The target was a YwbE family protein, with the sequence: MSLSRDGTRREDIQPGAHVLIVLKKDQRTGKTTEGFVKDILTRSPRHSRGIKVRLTTMAVGRVQKILPSHPGGSPKAPQPDRGQDST

The starting antibody Fv (VH and VL, each numbered sequentially) was: VH: QVQLVQSGAEVKKPGASVKVSCKGSGYTFTDYFMHWVRQAPGQRLEWIGEIDPEDDFIKYNQKFKGRVTLTVDISASTAYMELSSLRSEDTAVYYCARNDTVPDGIVLLIWGQGTLVTVSS VL: DVVMTQSPLSLPVTPGEPASISCRSSQSLLQSNGNNYLNWYLQKPGQSPQLLIYGASTRESGVPDRFSGSGSGTDFTLKISRVEAEDVGVYYCMQSSQLPFTFGQGTKVEIK

The two are predicted to dock like this:
């Protein structure tokens, strides 16, 4: 698999991706927050500290790891946001 | 302490543009999204859009897409909202508000004082 | 867009008496993290909105304990246990679960 799992490449992240992010307030400790990507906020193709995203919970932070999906029993993938621009 | 100070009231004719400024102080400007909200006389508050000063991210309420432009000047710690092709219905008080993260989500905690924009022929 | 509906729109109160404001959303505001993304604001005459309650029920720092919020999903309530003169203004509920953020019509609380 050629995909980067460290979240530094915008092309590796799609809306609905399951990720670990670091919130701004947690940057010193490196504590991660788990969730599903709603919006991709970094416009550049790469960012060395991780692509900034907004989760479906509205939390904002930089992706540290892209998690694999689980078959059956997985957390429910977020549905596309109807009537809103998600870019 | 933390403050958002907006530019003064404006009177415009239909078809003109207006650019409202919002200067942040007492905090690191690039750490927080800036939101814009308006309130026409006697009406509810209406969200216009948001801008992330750090990563060039902007999202607009679709109602205003095509007429509104959000920008920042990081060196001046200032956000701007420009609204073009003004109509009388755009008469409102325009607010900037800083996005804050709380345990239970997102709030607009710190607000500017508001800028009255009057559009009259 | 999530439609927010408040009632009543006008609420004259006698000082010292309770007040109650209802807010209903067209979609659930309960997120997968168990939190309701519902905020309450007070706009006093001539002022910017000020945050009172976030997460449906959590008071912002400095907000008197006579203010309380409750509800979940689509139905929410703000209560003022004993209205004081400084509580007059327009109260708004706001959802922050998705963009655009949307506000209720407002409830004007005034002393009768």
């Amino acid at each position: 698999m050629s995909l980067s799992r460290d979240g530094t490449r915008r092309e590796d992240i799609q809306p609905g991706a399951h990720v670990l992010i670091v919130l701004k307030k947690d940057q010193r400790t490196g504590k991660t927050t788990e969730g599903f990507v709603k919006d991709i906020l970094t416009r550049s193709p790469r960012h060395s500290r991780g692509i900034k995203v907004r989760l479906t919970t509205m939390a904002v932070g930089r992706v540290q790891k892209i998690l694999p999906s689980h078959p059956g029993g997985s957390p429910k993938a977020p549905q596309p946001d109807r009537g809103q621009d998600s870019t | 302490q933390v403050q958002l100070v907006q530019s003064g009231a404006e009177v415009k004719k239909p078809g003109a543009s207006v650019k409202v400024s919002c200067k942040g102080s007492g905090y690191t400007f690039t750490d927080y999204f800036m939101h814009w909200v308006r309130q026409a006389p006697g009406q509810r508050l209406e969200w216009i859009g948001e801008i992330d000063p750090e990563d060039d991210f902007i999202k607009y309420n679709q109602k205003f897409k095509g007429r509104v432009t959000l920008t920042v000047d990081i060196s001046a710690s200032t956000a701007y909202m420009e609204l073009s092709s003004l109509r009388s219905e755009d008469t409102a008080v325009y607010y900037c508000a800083r996005n804050d993260t709380v345990p239970d989500g997102i709030v607009l905690l710190i607000w500017g004082q508001g800028t009255l924009v009057t559009v009259s022929s | 867009d999530v439609v927010m509906t408040q009632s009543p729109l006008s609420l004259p109160v006698t000082p010292g008496e309770p007040a109650s404001i209802s807010c209903r959303s067209s979609q659930s505001l309960l997120q997968s993290n168990g939190n309701n993304y519902l905020n309450w604001y007070l706009q006093k005459p001539g002022q910017s909105p000020q945050l009172l309650i976030y997460g449906a029920s959590t008071r912002e720092s400095g907000v008197p304990d006579r203010f309380s919020g409750s509800g979940s999903g689509t139905d929410f309530t703000l209560k003022i246990s004993r209205v004081e003169a400084e509580d007059v203004g327009v109260y708004y509920c706001m959802q922050s679960s998705q963009l655009p953020f949307t506000f209720g019509q407002g409830t004007k609380v005034e002393i009768k």

All structures and binding effects described here were predicted by computation, not measured in a laboratory.

## Variant 1: VH Phe33→Tyr

The predicted affinity of VH Phe33→Tyr was severely compromised relative to the starting design, which remained the baseline. In CDR-H1, Phe33 had rested against target Leu41 and Val60. The variant could not be placed reliably on the target, but the added hydroxyl may have been difficult to bury against these hydrophobic side chains.

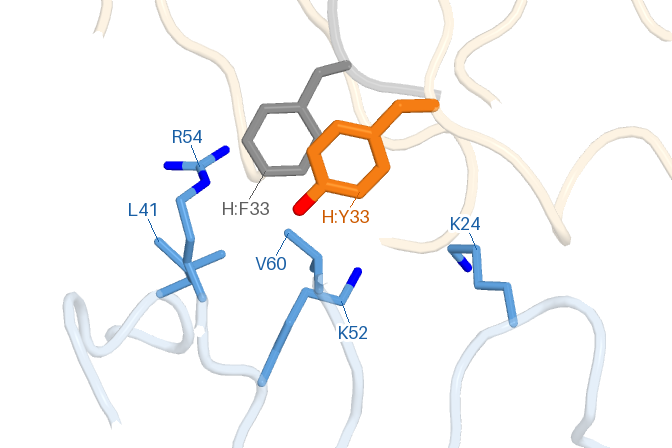
VH Phe33→Tyr, with the old side chain in gray, the new one in orange, and target Lys24, Leu41, Lys52, Arg54 and Val60 in blue. Here and below, any dashes link polar atoms that lie close in one sampled model; a bond that most other predictions lack is treated as absent in the text.

## Variant 2: VL positions 37, 98 and 100

For VL Tyr37→His, Gln98→His and Pro100→Leu, the predicted consequence for complex formation was a loss. Tyr37 in CDR-L1 had hydrogen-bonded to the backbone of target Thr57 and packed against Thr57 and Met58. In CDR-L3, Gln98 had only grazed target Lys38, and Pro100 had made no consistent contact. No reliable binding geometry emerged. Removal of the tyrosine was a plausible cause, although it was not isolated.

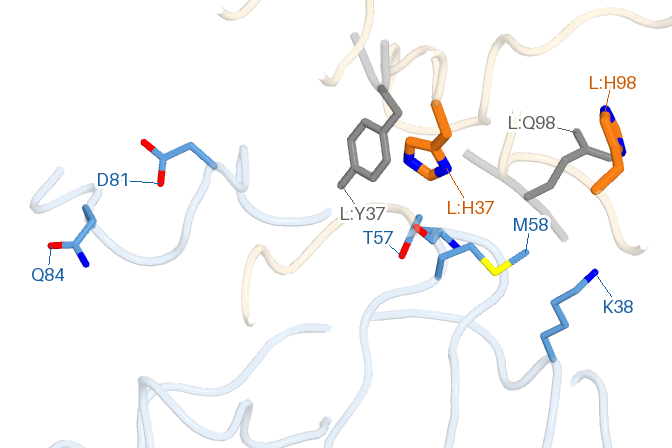
VL Tyr37→His and Gln98→His, with target Lys38, Thr57 and Met58.

## Variant 3: VH positions 50 and 54, VL position 37

Combining VH Glu50→Gln, VH Glu54→Tyr and VL Tyr37→Leu gave a probable large impairment in modelled binding. Both CDR-H2 glutamates had formed salt bridges, Glu50 with target Arg54 and Glu54 with target Lys24, Arg49, Lys52 and Arg62. The mutations removed both charges as well as the VL tyrosine that engaged target Thr57 and Met58. Any of these losses could have contributed, and the variant's placement was uncertain.

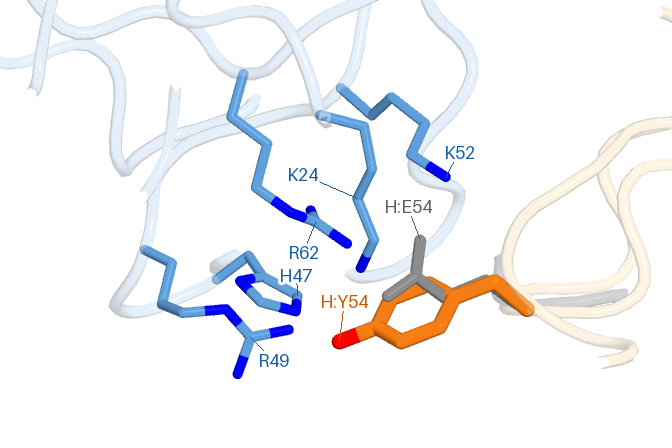
VH Glu54→Tyr superimposed on the baseline pose, with target Lys24, Arg49, Lys52 and Arg62.

## Variant 4: VH Asp55→Tyr

Predicted affinity improved with VH Asp55→Tyr, and this variant became the baseline. The CDR-H2 aspartate had formed a hydrogen bond with target Thr42 and a salt bridge with Arg62. Tyrosine instead packed against target Leu41, Thr42 and Lys52, hydrogen-bonded to Arg62 and made a backbone hydrogen bond with Arg43. As the Fv shifted, VH Phe57 met target Asp39, while VH Glu54 lost its bridge to target Lys24. The broader packing appeared to outweigh the lost charge pairs.

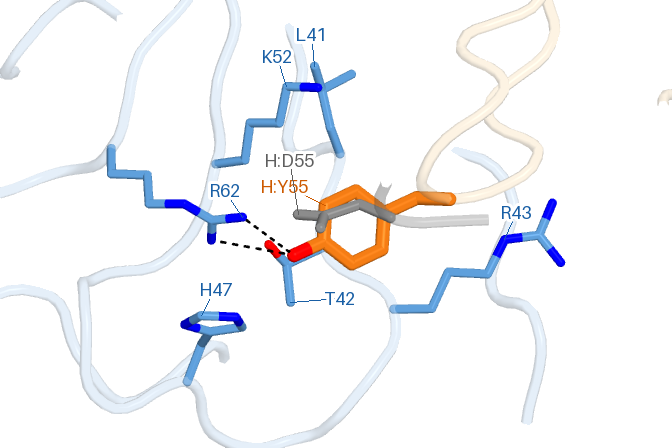
VH Asp55→Tyr, with target Leu41, Thr42, Arg43, Lys52 and Arg62.

## Variant 5: VL Phe101→Leu

The computed consequence of VL Phe101→Leu was a gain in complex formation, and the mutation was carried forward. The CDR-L3 phenylalanine had lain against target Met58, whereas leucine made no persistent contact. The contacts therefore did not explain the gain, though the smaller side chain may have allowed the accompanying shift in orientation.

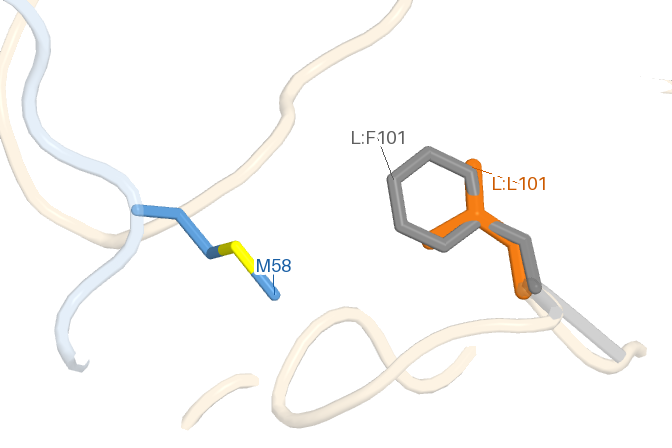
VL Phe101→Leu, with target Met58.

## Variant 6: VH positions 55, 101 and 102

Together, VH Tyr55→Val, Thr101→Gln and Val102→Leu gave a probable improvement in modelled binding, and all three entered the baseline. Valine kept the packing against target Leu41, Thr42 and Lys52 without tyrosine's hydrogen bonds. In CDR-H3, position 101 gained a marginal contact with target Val60, and position 102 lost one with target Lys25.

Elsewhere, VH Glu54 regained its bridge to target Lys24 and VH Ile58 met target Gln84, although VH Lys59 approached the like-charged target Arg54. No single mutation could be credited.

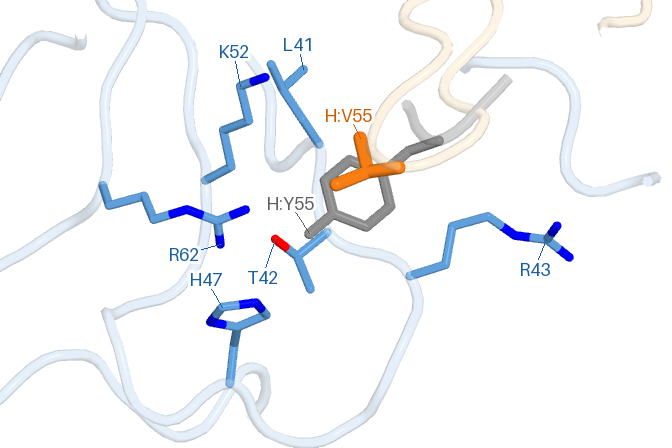
VH Tyr55→Val, with target Leu41, Thr42, Lys52 and Arg62.

## Variant 7: VH Glu54→Tyr

Predicted affinity was severely compromised by VH Glu54→Tyr. In the baseline, the glutamate had bridged target Lys24, Lys52 and Arg62; with tyrosine, no dependable complex was obtained. Because this mutation now stood alone, the result suggested that the basic cluster needed a negative charge, which a bulky neutral ring could not supply.

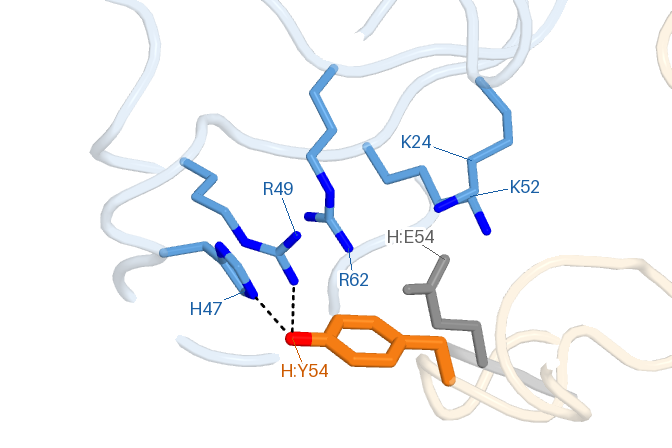
VH Glu54→Tyr, with target Lys24, Arg49, Lys52 and Arg62.

## Variant 8: VH positions 33 and 56, VL position 37

For VH Phe33→Trp, VH Asp56→Gln and VL Tyr37→Thr, the expected consequence was a loss in complex formation. Tryptophan retained contact with target Leu41 and Val60 and also reached Arg54, while VH position 56 stayed peripheral. Threonine lost the tyrosine's hold on target Thr57 and Met58. In the shifted complex, VL Gln31 took over the contacts with Thr57, and VH Glu54 parted from target Lys24. The new contacts apparently did not compensate, though the individual effects were unresolved.

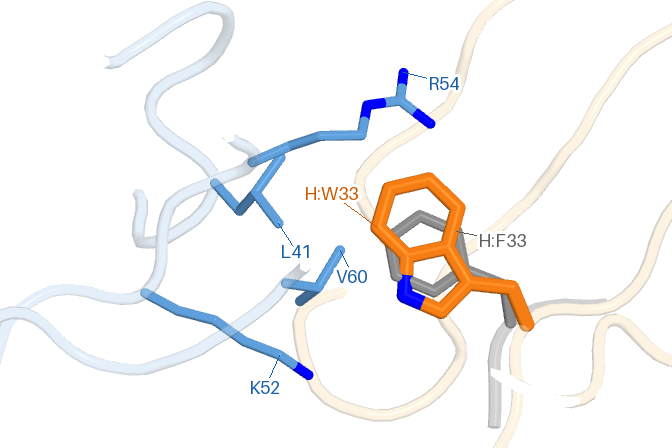
VH Phe33→Trp, with target Leu41, Lys52, Arg54 and Val60.

## Variant 9: VH Glu50→Trp

VH Glu50→Trp was modelled as a probable large impairment of binding. The glutamate had paired with target Arg54, and the variant had no well-defined position on the target. Loss of the charge, crowding by the large indole ring, or both could have been responsible.

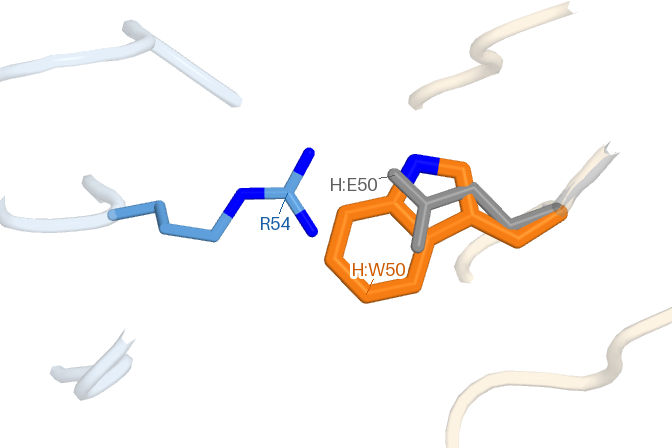
VH Glu50→Trp superimposed on the baseline pose, with target Arg54.

## Variant 10: VH positions 55 and 58, VL position 31

With VH Val55→Asp, VH Ile58→Glu and VL Gln31→Pro, computed affinity was severely compromised. Asp55 formed salt bridges with target Lys52 and Arg62 but no longer covered Leu41, and Glu58 exchanged packing against target Gln84 for a bridge to Arg43. Proline lost glutamine's faint contacts with target Thr56 and Thr57. The Fv also moved, separating VH Phe57 from target Asp39. Additional salt bridges thus did not ensure better predicted binding, perhaps because packing was lost or proline altered CDR-L1.

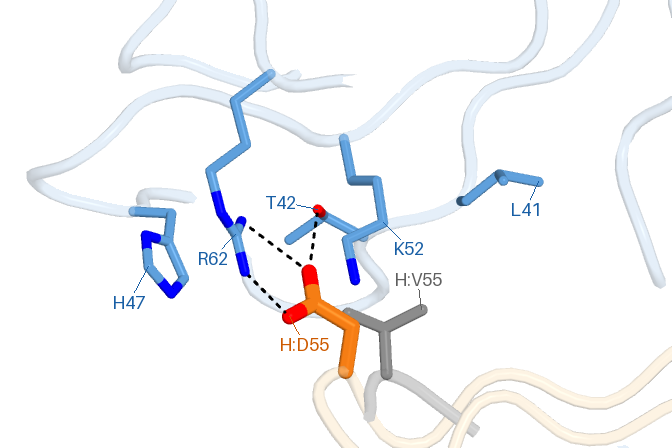
VH Val55→Asp, with target Leu41, Thr42, Lys52 and Arg62.

## Variant 11: VH positions 31, 52 and 105

The predicted consequence of VH Asp31→Gly, Asp52→Glu and Gly105→Ser was a large loss in complex formation. Glycine removed the CDR-H1 salt bridge and packing with target Lys24. Glu52 preserved the bridge to target Lys52, and Ser105 only brushed target Thr57 and Met58. Among other changes in the repositioned complex, VH Glu54 also lost Lys24. Depriving this target lysine of both acidic partners was a plausible explanation, but the mutations were not tested separately.

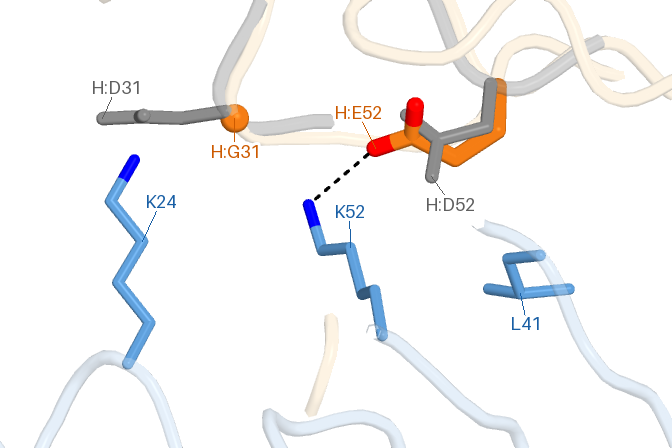
VH Asp52→Glu and Asp31→Gly, with target Lys24, Leu41 and Lys52.

## Variant 12: VH Ile58→Thr

VH Ile58→Thr was a probable wash in predicted binding, and the baseline kept isoleucine. Packing against target Gln84 gave way to a glancing contact with Arg43, and a shift separated VH Lys59 from target Asp81. These contacts near the target's C-terminus therefore seemed to contribute little.

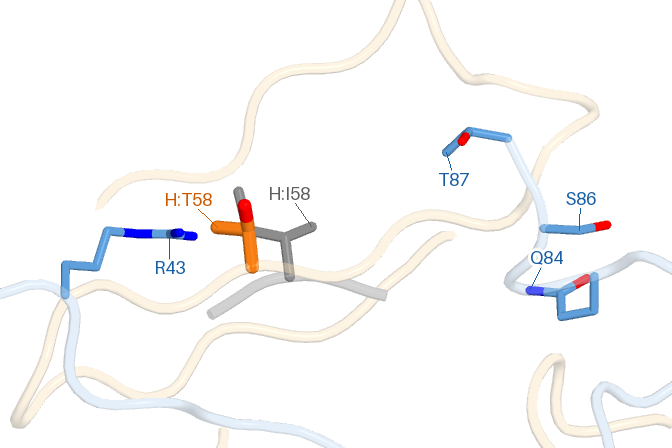
VH Ile58→Thr, with target Arg43, Gln84, Ser86 and Thr87.

## Variant 13: VH positions 55 and 109, VL position 31

Expected affinity was compromised by VH Val55→Phe, VH Leu109→Phe and VL Gln31→Glu. Phe55 kept valine's contacts, extended to target His47 and Arg62, and made a backbone hydrogen bond with Arg43. The other two positions had little or no target contact before or after. However, the bridge from VH Glu54 to target Lys24 disappeared, as did packing between VH Ile58 and target Gln84. The larger ring may have disturbed its neighbours, but the accompanying mutations could not be excluded.

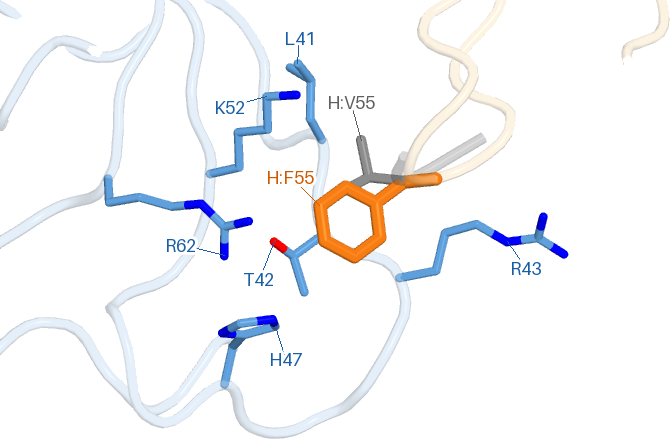
VH Val55→Phe, with target Leu41, Thr42, Arg43, His47, Lys52 and Arg62.

## Variant 14: VL Leu99→Asp

For VL Leu99→Asp, the modelled consequence for complex formation was a large loss. The CDR-L3 leucine had packed against target Met58. Aspartate instead formed a salt bridge with target Lys38 while lying close to the like-charged Asp39. The Fv shifted, and VH Ile106 also lost contact with target Met58. The new charge pair seemed a poor substitute for hydrophobic cover over the methionine.

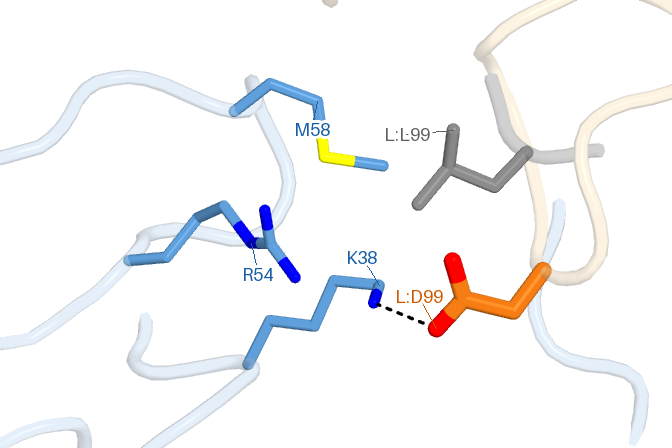
VL Leu99→Asp, with target Lys38, Arg54 and Met58.

## Variant 15: VH Phe57→Lys

VH Phe57→Lys gave a probable large impairment in computed binding. The CDR-H2 ring had spanned target Asp39, Leu41 and Gly83, whereas lysine retained only Leu41 in a shifted complex. Besides reducing packing, the mutation brought a positive charge to a surface rich in lysine and arginine, which may have added a penalty.

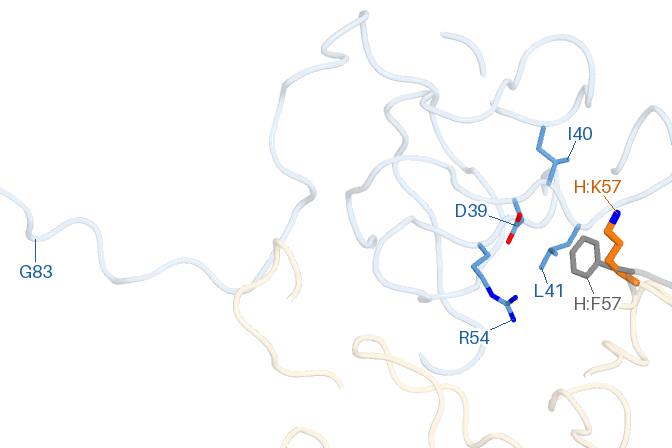
VH Phe57→Lys, with target Asp39, Leu41, Arg54 and Gly83.

## Variant 16: VH Phe57→Ser

The predicted affinity of VH Phe57→Ser was compromised, though less than with lysine. Serine likewise kept only target Leu41, and as the Fv moved, VH Lys59 came to pack against target Asp39. The two substitutions together suggested that the ring's broad surface mattered, and that a small neutral replacement cost less than a positive one.

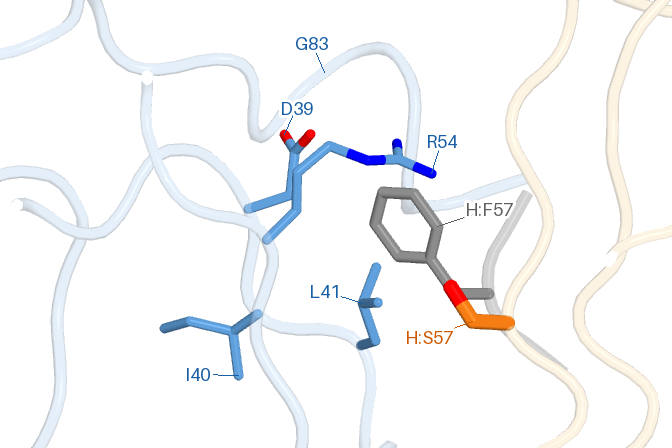
VH Phe57→Ser, with target Asp39, Leu41, Arg54 and Gly83.

## Variant 17: VL Tyr37→Phe

The computed consequence of VL Tyr37→Phe was a loss in complex formation. Phenylalanine preserved the packing against target Thr57 and Met58 but could not hydrogen-bond to the Thr57 backbone. This pointed to a role for the hydroxyl, although VH Glu54 and Lys59 also lost their respective contacts with target Lys24 and Asp81.

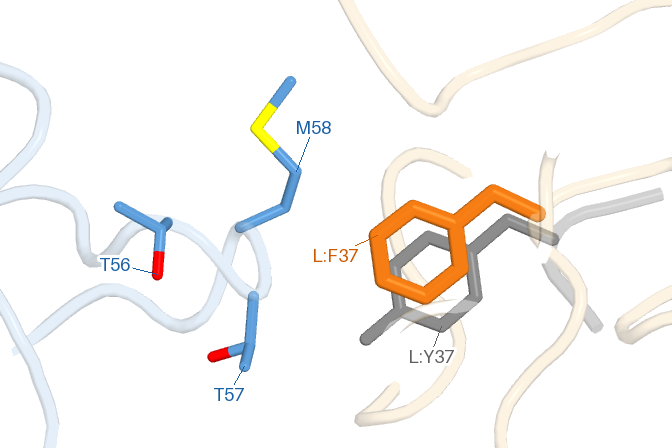
VL Tyr37→Phe, with target Thr56, Thr57 and Met58.

## Best design and target preferences

Variant 6 was the best overall, with a confidently modelled interface and far better predicted binding than the start. It carried VH Asp55→Val, Thr101→Gln and Val102→Leu together with VL Phe101→Leu.

Its sequence was: VH: QVQLVQSGAEVKKPGASVKVSCKGSGYTFTDYFMHWVRQAPGQRLEWIGEIDPEVDFIKYNQKFKGRVTLTVDISASTAYMELSSLRSEDTAVYYCARNDQLPDGIVLLIWGQGTLVTVSS VL: DVVMTQSPLSLPVTPGEPASISCRSSQSLLQSNGNNYLNWYLQKPGQSPQLLIYGASTRESGVPDRFSGSGSGTDFTLKISRVEAEDVGVYYCMQSSQLPLTFGQGTKVEIK

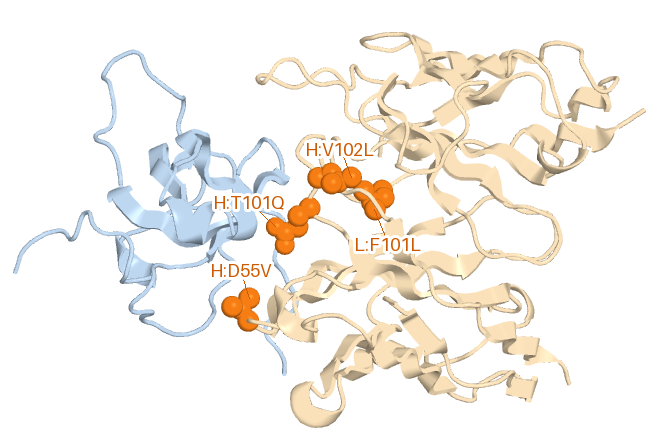
The final complex, with the target in pale blue, the Fv in pale orange and side chains differing from the start as orange spheres.

The predictions favored acidic residues facing the target's basic side chains: VH Asp31 at Lys24, VH Glu50 at Arg54, VH Asp52 at Lys52, and VH Glu54 among Lys24, Lys52 and Arg62. Around target Leu41, they favored phenylalanine at VH 33 and 57 and an uncharged packing residue at VH 55. There, tyrosine outperformed aspartate, while valine and phenylalanine were assessed only in combinations. At target Thr57 and Met58, the preferred arrangement combined the ring and hydroxyl of VL Tyr37 with hydrophobic cover from VL Leu99 and VH Ile106. Leucine was preferred to phenylalanine at VL 101.

The predictions disfavored bulky aromatics in place of the VH 50 and 54 glutamates, tyrosine at VH 33, lysine or serine at VH 57, aspartate at VL 99, and removal of the VL Tyr37 hydroxyl. Overall, they favored preserving the central charge pairs and the hydrophobic packing together over trading that packing for additional salt bridges.